This site on a 3'-5' exonuclease domain-containing protein from Candidatus Niyogibacteria poses a problem of mixed chemistry. An acidic pocket shares the surface with arginines and aromatic rings, so a binder must accommodate both charges while covering nonpolar patches. Every structure and outcome here is a computed view of the interface, not a laboratory measurement.

Target sequence: MAKDIIVFDLETKKEFAEVGGREHPELLGVSMLCAYSYNDDKFSAFEEGELKDFESMLKNAGLLVGFNIRGFDLPVLQPYVGMNLKKLNFLDMMDGVVNAAGFRVSLDNLAKNTLGLAKSADGLQALEWFRQGKIQEVKEYCLKDVEVTKKLYEFGKANGHVKFVSRYSPEPQILKVDWSAAVADDGPQLSLI

Starting 63-residue minibinder: RVDDKEEELIEAIQQIAHFMAKTIPTMSEAEIKAFALSKGFTEEEFEAGKKYYYRKYLGEDPQ

Structure prediction before any mutation:
Amino acid sequence: MAKDIIVFDLETKKEFAEVGGREHPELLGVSMLCAYSYNDDKFSAFEEGELKDFESMLKNAGLLVGFNIRGFDLPVLQPYVGMNLKKLNFLDMMDGVVNAAGFRVSLDNLAKNTLGLAKSADGLQALEWFRQGKIQEVKEYCLKDVEVTKKLYEFGKANGHVKFVSRYSPEPQILKVDWSAAVADDGPQLSLI
Amino acid sequence: RVDDKEEELIEAIQQIAHFMAKTIPTMSEAEIKAFALSKGFTEEEFEAGKKYYYRKYLGEDPQ
């Protein structure tokens, strides 16, 4: 069986204001990490104490996929794992969006205008649920975000484009993307010293 | 994700700056501001977008 493709997203224990701004995402902490495995056709959820199980899952992955993971999810996750996440074969879907548009477009804008999917909550709501101990709500939100990310990835990969709407214009605009990144045969690189 | 709200703000800022980069000098900053406000951007979003435009495209800080 080919090495896995894993789509993932995470929620944090803190917001940027609590850690002095955006320069130190590694300080935010993980409240929930959700992932979809193509090899297993399965969604999984990992609380903070279960992130070693997610790391084990990554060892068989040949491609890691997400939205703005280079700047957010990977730095947030890094303190919890021994492997160097920056060396993984990953596709950050935001990179393709910025390359095509010349600016960032939110996942919500892309999902709504490409797939007709609206989000019912945002990450600040998930943070509030976490603060209240409403872990099931955090989990359900996180799983839904992975599902949305997975569907957008599949659409863009199959069709070579996604859509967004600018406030300047009511018409959806097409962004050409190339999300056909190869699955690495060797999985994560390990440096044994 | 806690960056969702900031992504929406960054999107607005960068859309404003990108529009400025495409339309100056054909449109004045005053015309661009009026158009942005008519499309539902706030004055705060416009001023942040203008600041981003000068930093990204001109290498300046607005005074």
């Amino acid at each position: 069986m080919a090495k896995d493709i894993i789509v993932f997203d995470l929620e944090t224990k803190k917001e940027f204001a609590e850690v002095g701004g955006r320069e130190h995402p590694e300080l935010l902490g993980v409240s929930m990490l959700c992932a979809y495995s193509y090899n297993d056709d399965k969604f999984s959820a990992f609380e903070e104490g279960e992130l070693k199980d997610f790391e084990s899952m990554l060892k068989n992955a040949g491609l890691l996929v997400g939205f703005n993971i280079r700047g957010f999810d990977l730095p947030v996750l890094q303190p919890y794992v021994g492997m160097n996440l920056k060396k993984l074969n990953f596709l950050d879907m935001m990179d393709g969006v910025v390359n095509a548009a010349g600016f960032r477009v939110s996942l919500d804008n892309l999902a709504k205008n490409t797939l007709g999917l609206a989000k019912s909550a945002d990450g600040l709501q998930a943070l509030e649920w976490f603060r209240q101990g409403k872990i099931q709500e955090v989990k359900e939100y996180c799983l839904k975000d992975v599902e949305v990310t997975k569907k957008l990835y599949e659409f863009g990969k199959a069709n070579g484009h996604v859509k967004f709407v600018s406030r300047y214009s009511p018409e959806p605009q097409i962004l050409k993307v190339d999300w056909s990144a190869a699955v690495a045969d060797d999985g994560p690189q390990l440096s044994l010293i | 994700r806690v960056d969702d709200k900031e992504e929406e703000l960054i999107e607005a800022i960068q859309q404003i700056a990108h529009f400025m980069a495409k339309t100056i000098p054909t449109m004045s900053e005053a015309e661009i501001k009026a158009f942005a406000l008519s499309k539902g951007f706030t004055e705060e979003e416009f001023e942040a977008g203008k600041k981003y435009y000068y930093r990204k495209y001109l290498g300046e800080d607005p005074q």

Each step mutates the parent sequence, the best binder so far, and its mutations are retained only if predicted binding improves. Because they come in groups, the reasons offered are inferences.

## Step 1: E7Y, H18L

Binder E7 hydrogen-bonds to target N68, and H18 rests on target F103. When E7Y and H18L enter the parent sequence, predicted binding declines. Y7 keeps the bond and adds packing on target M94 and R104, while L18 stays on F103. Contacts lost by binder D4 and Q14 may offset the gain.

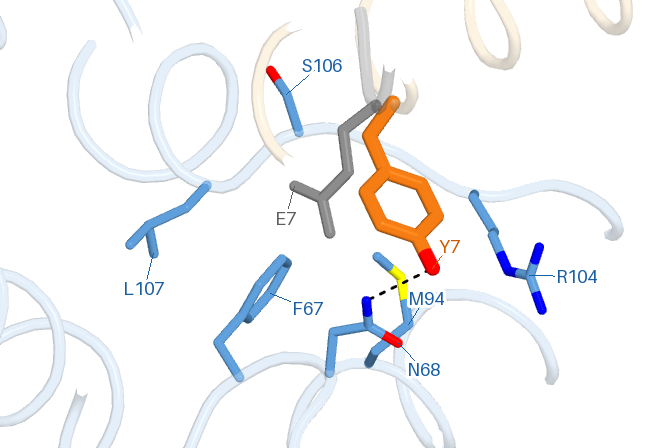
E7Y near target N68, M94 and R104, with the old side chain gray, the new one orange and target residues blue. Throughout, dashed lines are the polar contacts of just the one model drawn; the text goes by what most predictions agree on, which may be fewer bonds.

## Step 2: R1M, F35Y, T42D, E45D

Binder R1 forms salt bridges with target D9 and D73, and F35 meets target Y168. T42 grazes target R167, which pairs with binder E45. Introducing R1M, F35Y, T42D and E45D sharply decreases predicted affinity. No reliable pose emerges, possibly because methionine cannot balance the pocket's negative charge.

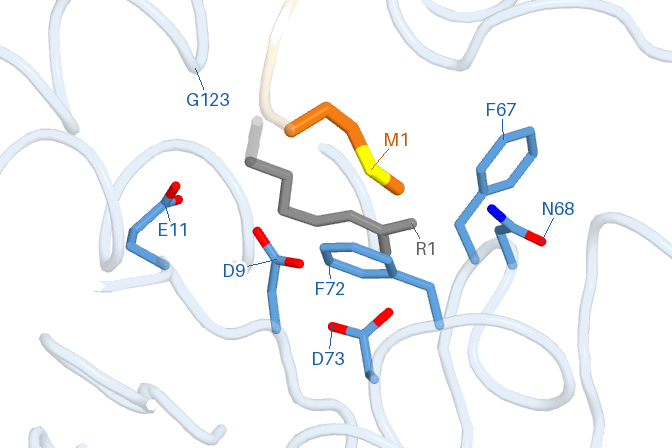
R1M beside target D9, F72 and D73.

## Step 3: V2F, Q15L

Binder V2 nestles among target F16, F72 and L124, while Q15 hydrogen-bonds to target S166. If the binder takes on V2F and Q15L, engagement will likely be severely impaired. Its placement becomes uncertain. Phenylalanine may crowd the pocket, and leucine's side chain cannot hydrogen-bond.

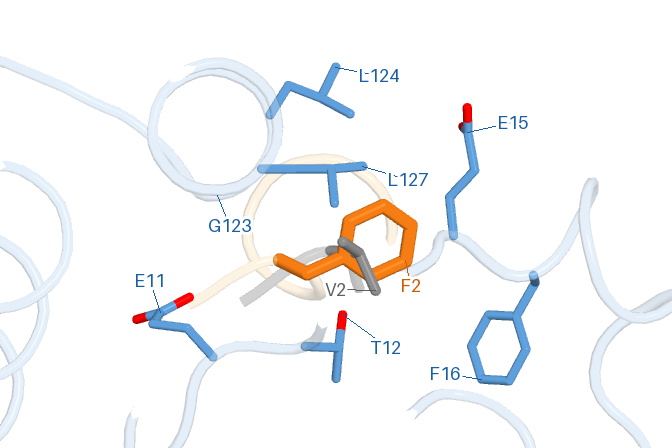
V2F among target F16, L124 and L127.

## Step 4: R1T, D4Y, H18F, F35I

Binder R1 and D4 pair with target D9 and K119, respectively, while H18 and F35 touch target F103 and Y168. When R1T, D4Y, H18F and F35I are introduced, predicted binding falls steeply. The pose is unresolved, plausibly because two charged anchors disappear together.

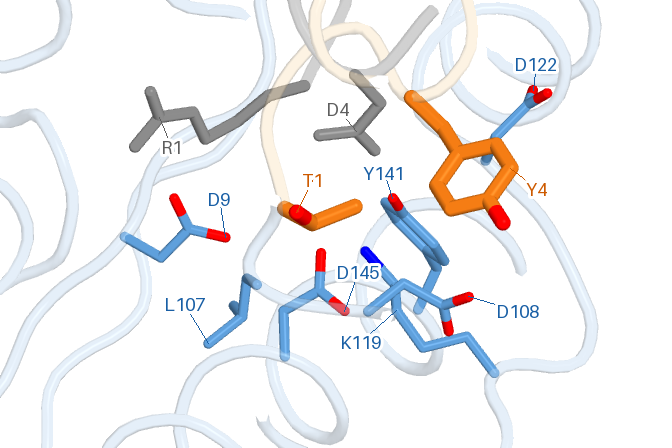
R1T and D4Y overlaid on the earlier pose, near target D9, K119 and Y141.

## Step 5: D3Y, Q15E, H18V, A36N

Binder D3 bonds to target N68, Q15 and H18 lie against target F103, and A36 just reaches target Y168. Introducing D3Y, Q15E, H18V and A36N increases predicted affinity, creating a new parent sequence.

E15 keeps the hydrogen bond to target S166 and also touches Y168. V18 covers target G102 and F103, and N36 hydrogen-bonds to Y168, whereas Y3 makes little contact. Fuller coverage of the aromatic patch probably helps.

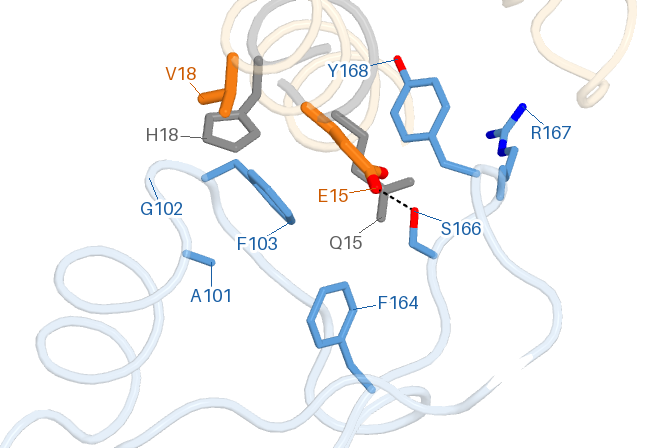
Q15E and H18V against target G102, F103, S166 and Y168.

## Step 6: K39M, E45A

Binder K39 leans on target Y168, and E45 pairs with target R167. With K39M and E45A, engagement will likely be enhanced, and both join the parent sequence.

M39 retains the ring contact, while A45 has no lasting partner. Target R167 now engages binder E11, A12 and E15. Removing a nearby positive charge and a competing acid may draw this arginine toward the first helix.

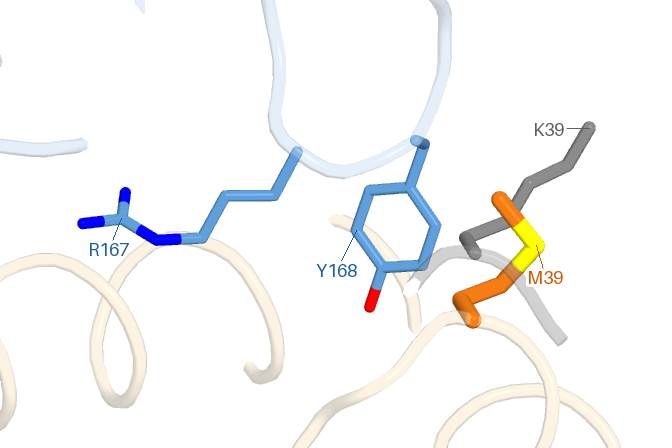
K39M beside target R167 and Y168.

## Step 7: Y3I, E7R

Binder Y3 now touches target S106, and E7 pairs with target R22. When Y3I and E7R are introduced, predicted binding deteriorates markedly. No dependable pose remains, perhaps because the charge reversal sets one arginine against another.

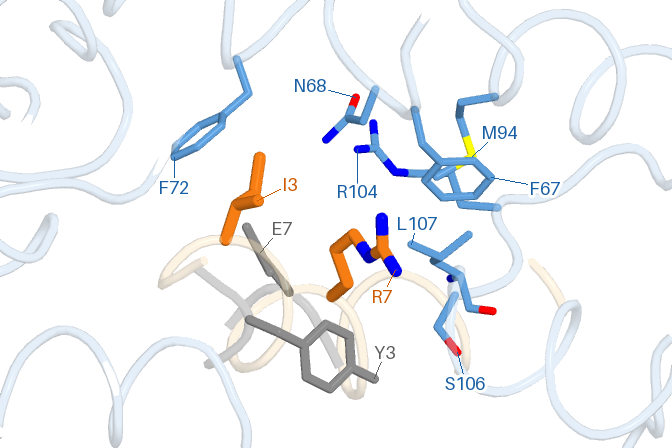
E7R and Y3I near target N68, R104 and S106.

## Step 8: E6W, E11Y

Binder E6 pairs with target R22, while E11 bonds to the target S106 backbone and pairs with R167. Introducing E6W and E11Y greatly decreases predicted affinity. W6 finds no stable partner, and Y11 merely rests on target R104 and S106. The rings apparently cannot replace the acids' polar interactions.

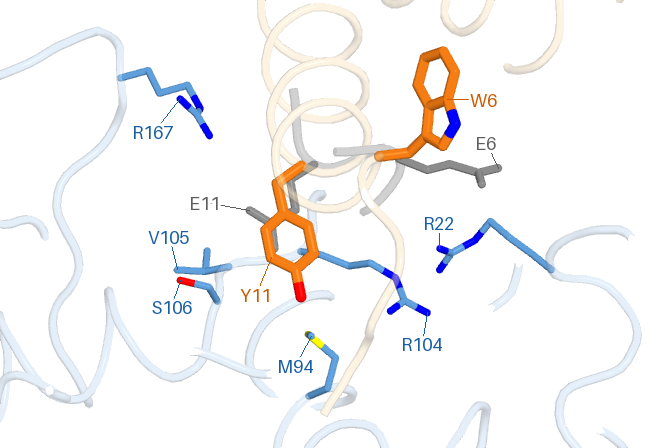
E11Y and E6W with target R22, S106 and R167.

## Step 9: E15Y, M39I

Binder E15 bonds to target S166 and R167, and M39 contacts target Y168. If the binder adopts E15Y and M39I, engagement will likely be badly impaired. Its position is unresolved. Tyrosine forfeits a salt bridge, and branched isoleucine may fit less well than flexible methionine.

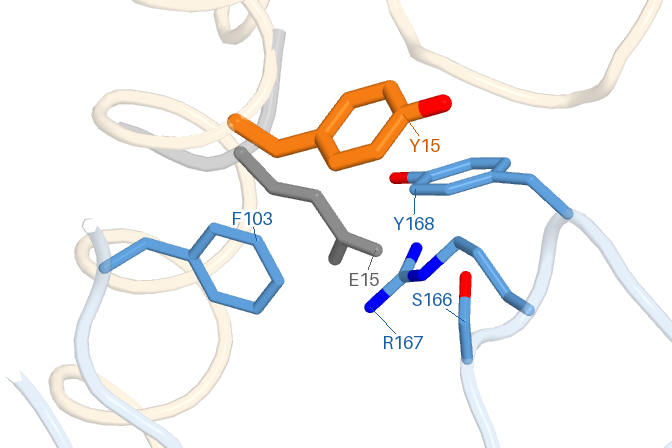
E15Y near target F103, S166 and R167.

## Step 10: E7Y, F41W

Binder E7 pairs with target R22, and F41 lies against target R167 and Y168. When E7Y and F41W are introduced, predicted binding drops sharply. There is no trustworthy pose, which could reflect the lost charge or the larger ring.

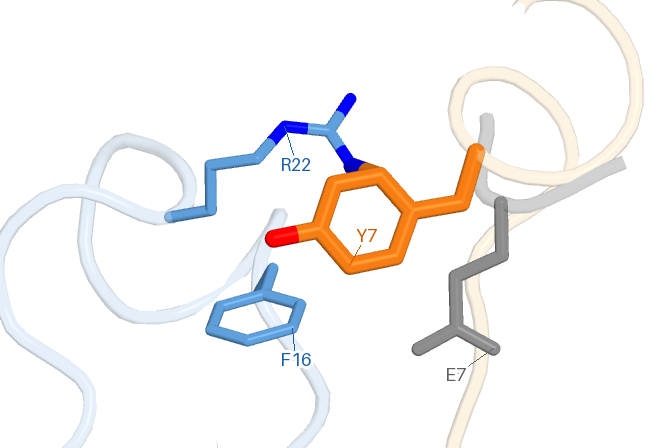
E7Y near target F16 and R22.

## Step 11: R1E, E15R

Binder R1 bonds to target L10, E11 and F67, while binder E15 pairs with target R167. Introducing R1E and E15R greatly reduces predicted affinity. The binder cannot be placed reliably. Both reversals probably bring like charges together, in the acidic pocket and beside R167.

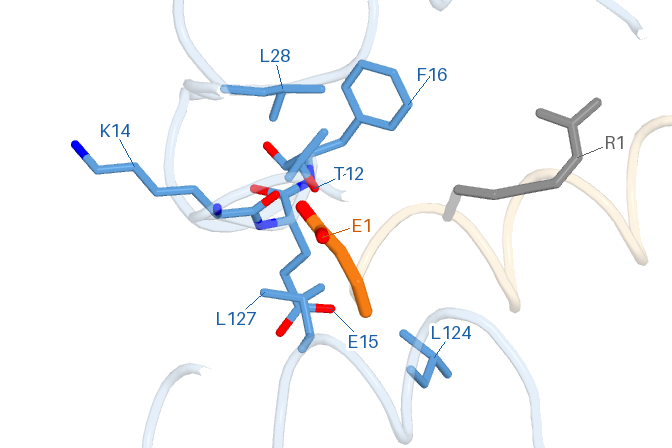
R1E overlaid on the earlier pose, near target T12, E15 and F16.

## Step 12: V2I, N36F

Binder V2 touches target T12 and F72, and N36 hydrogen-bonds to target Y168. With V2I and N36F, engagement will likely be strongly impaired. I2 contacts target E15, F16 and F72, while F36 meets Y168 without bonding. That loss, and binder E11's release of target S106, may explain the decline.

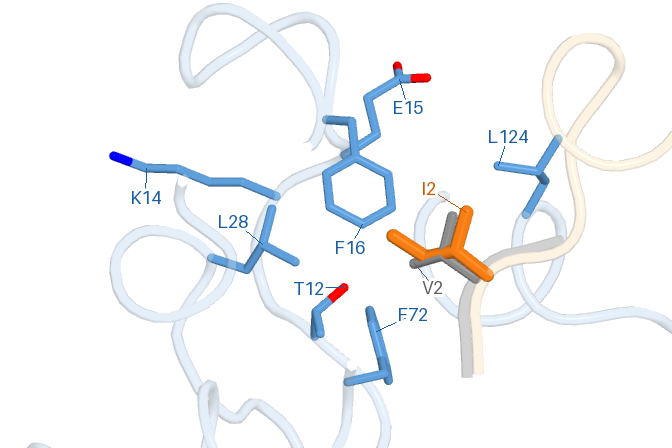
V2I among target T12, F16 and F72.

## Step 13: E6Y, I10W

Binder E6 and I10 both contact target R22, the former through a salt bridge. When E6Y and I10W are introduced, predicted binding falls substantially. The binder shifts, leaving Y6 on R22 and W10 on target R104. Binder D4 also loses its pairing with R22, suggesting that this arginine prefers acidic partners.

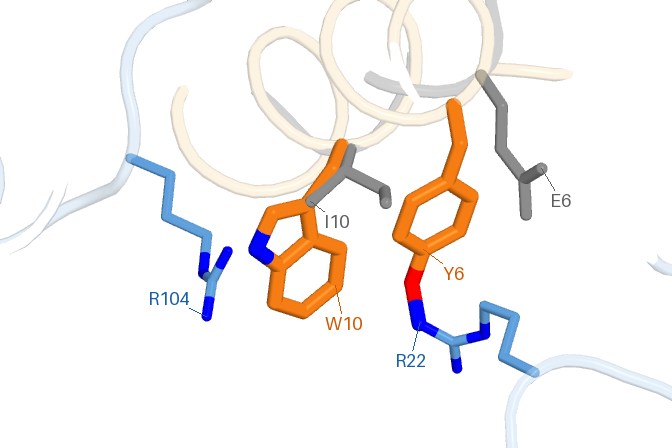
E6Y and I10W with target R22 and R104, the old binder overlaid on the new pose.

## Step 14: V2L, E6W, E11Q, A12E

Binder V2 touches target F72, E6 pairs with target R22, and E11 and A12 meet target R167. Introducing V2L, E6W, E11Q and A12E sharply lowers predicted affinity. No convincing pose forms, possibly because the new acid cannot compensate for the two removed.

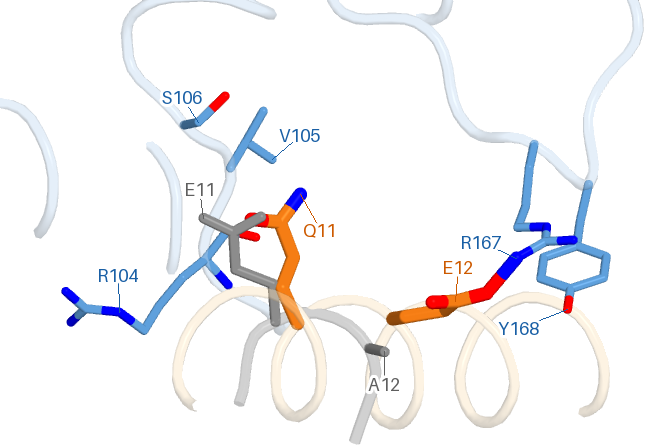
E11Q and A12E near target S106, R167 and Y168.

## Step 15: V2P, Q14M

Binder V2 contacts target T12 and F72, while Q14 lies on target F103 and R104, bonding to the latter's backbone. If the binder takes on V2P and Q14M, engagement will likely be enhanced. This variant becomes the parent sequence.

P2 keeps the F72 contact, and binder R1 gains backbone hydrogen bonds to target D9 and Y141. M14 preserves the packing but not the bond. Proline may stiffen the terminus favorably, and methionine may better suit the F103 ring.

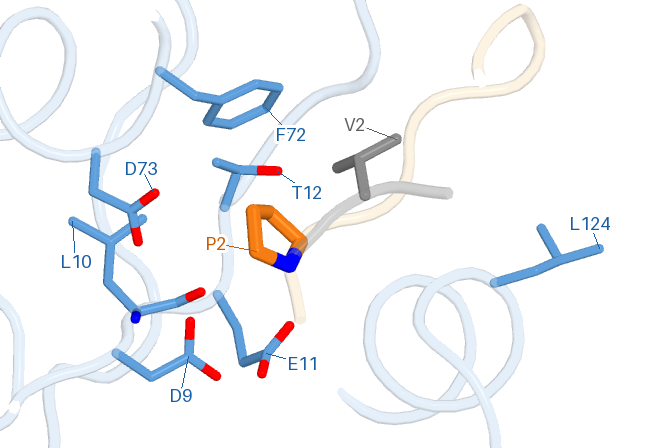
V2P near target D9, T12 and F72.

## Step 16: Y3L, N36W

Binder Y3 now spans target E15, G123, L124 and L127, and N36 bonds to target Y168. When Y3L and N36W are introduced, predicted binding declines steeply. L3 reaches only G123, W36 touches target R167 and Y168 without bonding, and binder R1 loses its new bonds. Leucine may be too small here, and the asparagine's bond again appears valuable.

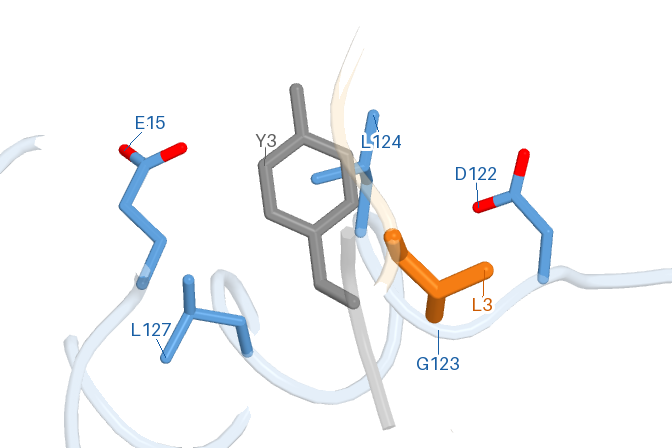
Y3L beside target G123, L124 and L127.

## Step 17: M14Q, F35Y

Binder M14 covers target F103 and R104, and F35 meets target Y168. Introducing M14Q and F35Y decreases predicted affinity. Q14 regains its bond to the R104 backbone and Y35 stays on Y168, so local contacts do not explain the decline. Farther away, binder R1 loses contacts with target D9 and L107.

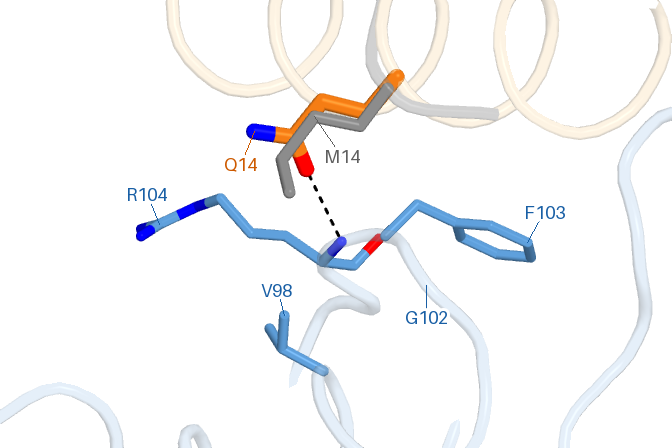
M14Q against target F103 and R104.

## What the predictions favor

The best design, from step 15, carries V2P, D3Y, Q14M, Q15E, H18V, A36N, K39M and E45A. It has a confidently modelled interface and is predicted to bind far better than the starting binder.

Final sequence: RPYDKEEELIEAIMEIAVFMAKTIPTMSEAEIKAFNLSMGFTEEAFEAGKKYYYRKYLGEDPQ

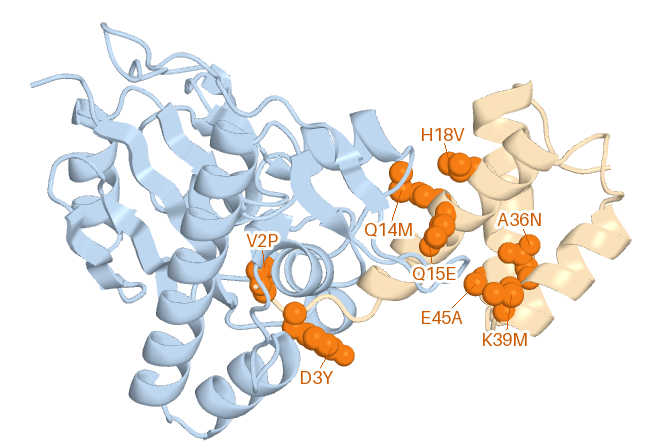
The final complex, with the target pale blue, the binder pale orange and mutated side chains as orange spheres.

The predictions favor an N-terminal arginine paired with target D9 and D73, followed by a compact proline on target F72 and a tyrosine across target L124 and L127. Along the first helix and just before it, they favor acids, with binder D4 and E6 at target R22 and binder E11 at target S106. Binder M14, E15 and V18 cover target F103, while F19, F35, M39 and F41 surround target Y168 and N36 supplies a hydrogen bond.

Although no mutation is tested alone, the predictions argue against replacing binder R1, enlarging position 2, putting aromatic rings at position 36, or trading the first helix's glutamates for bulky or positively charged side chains.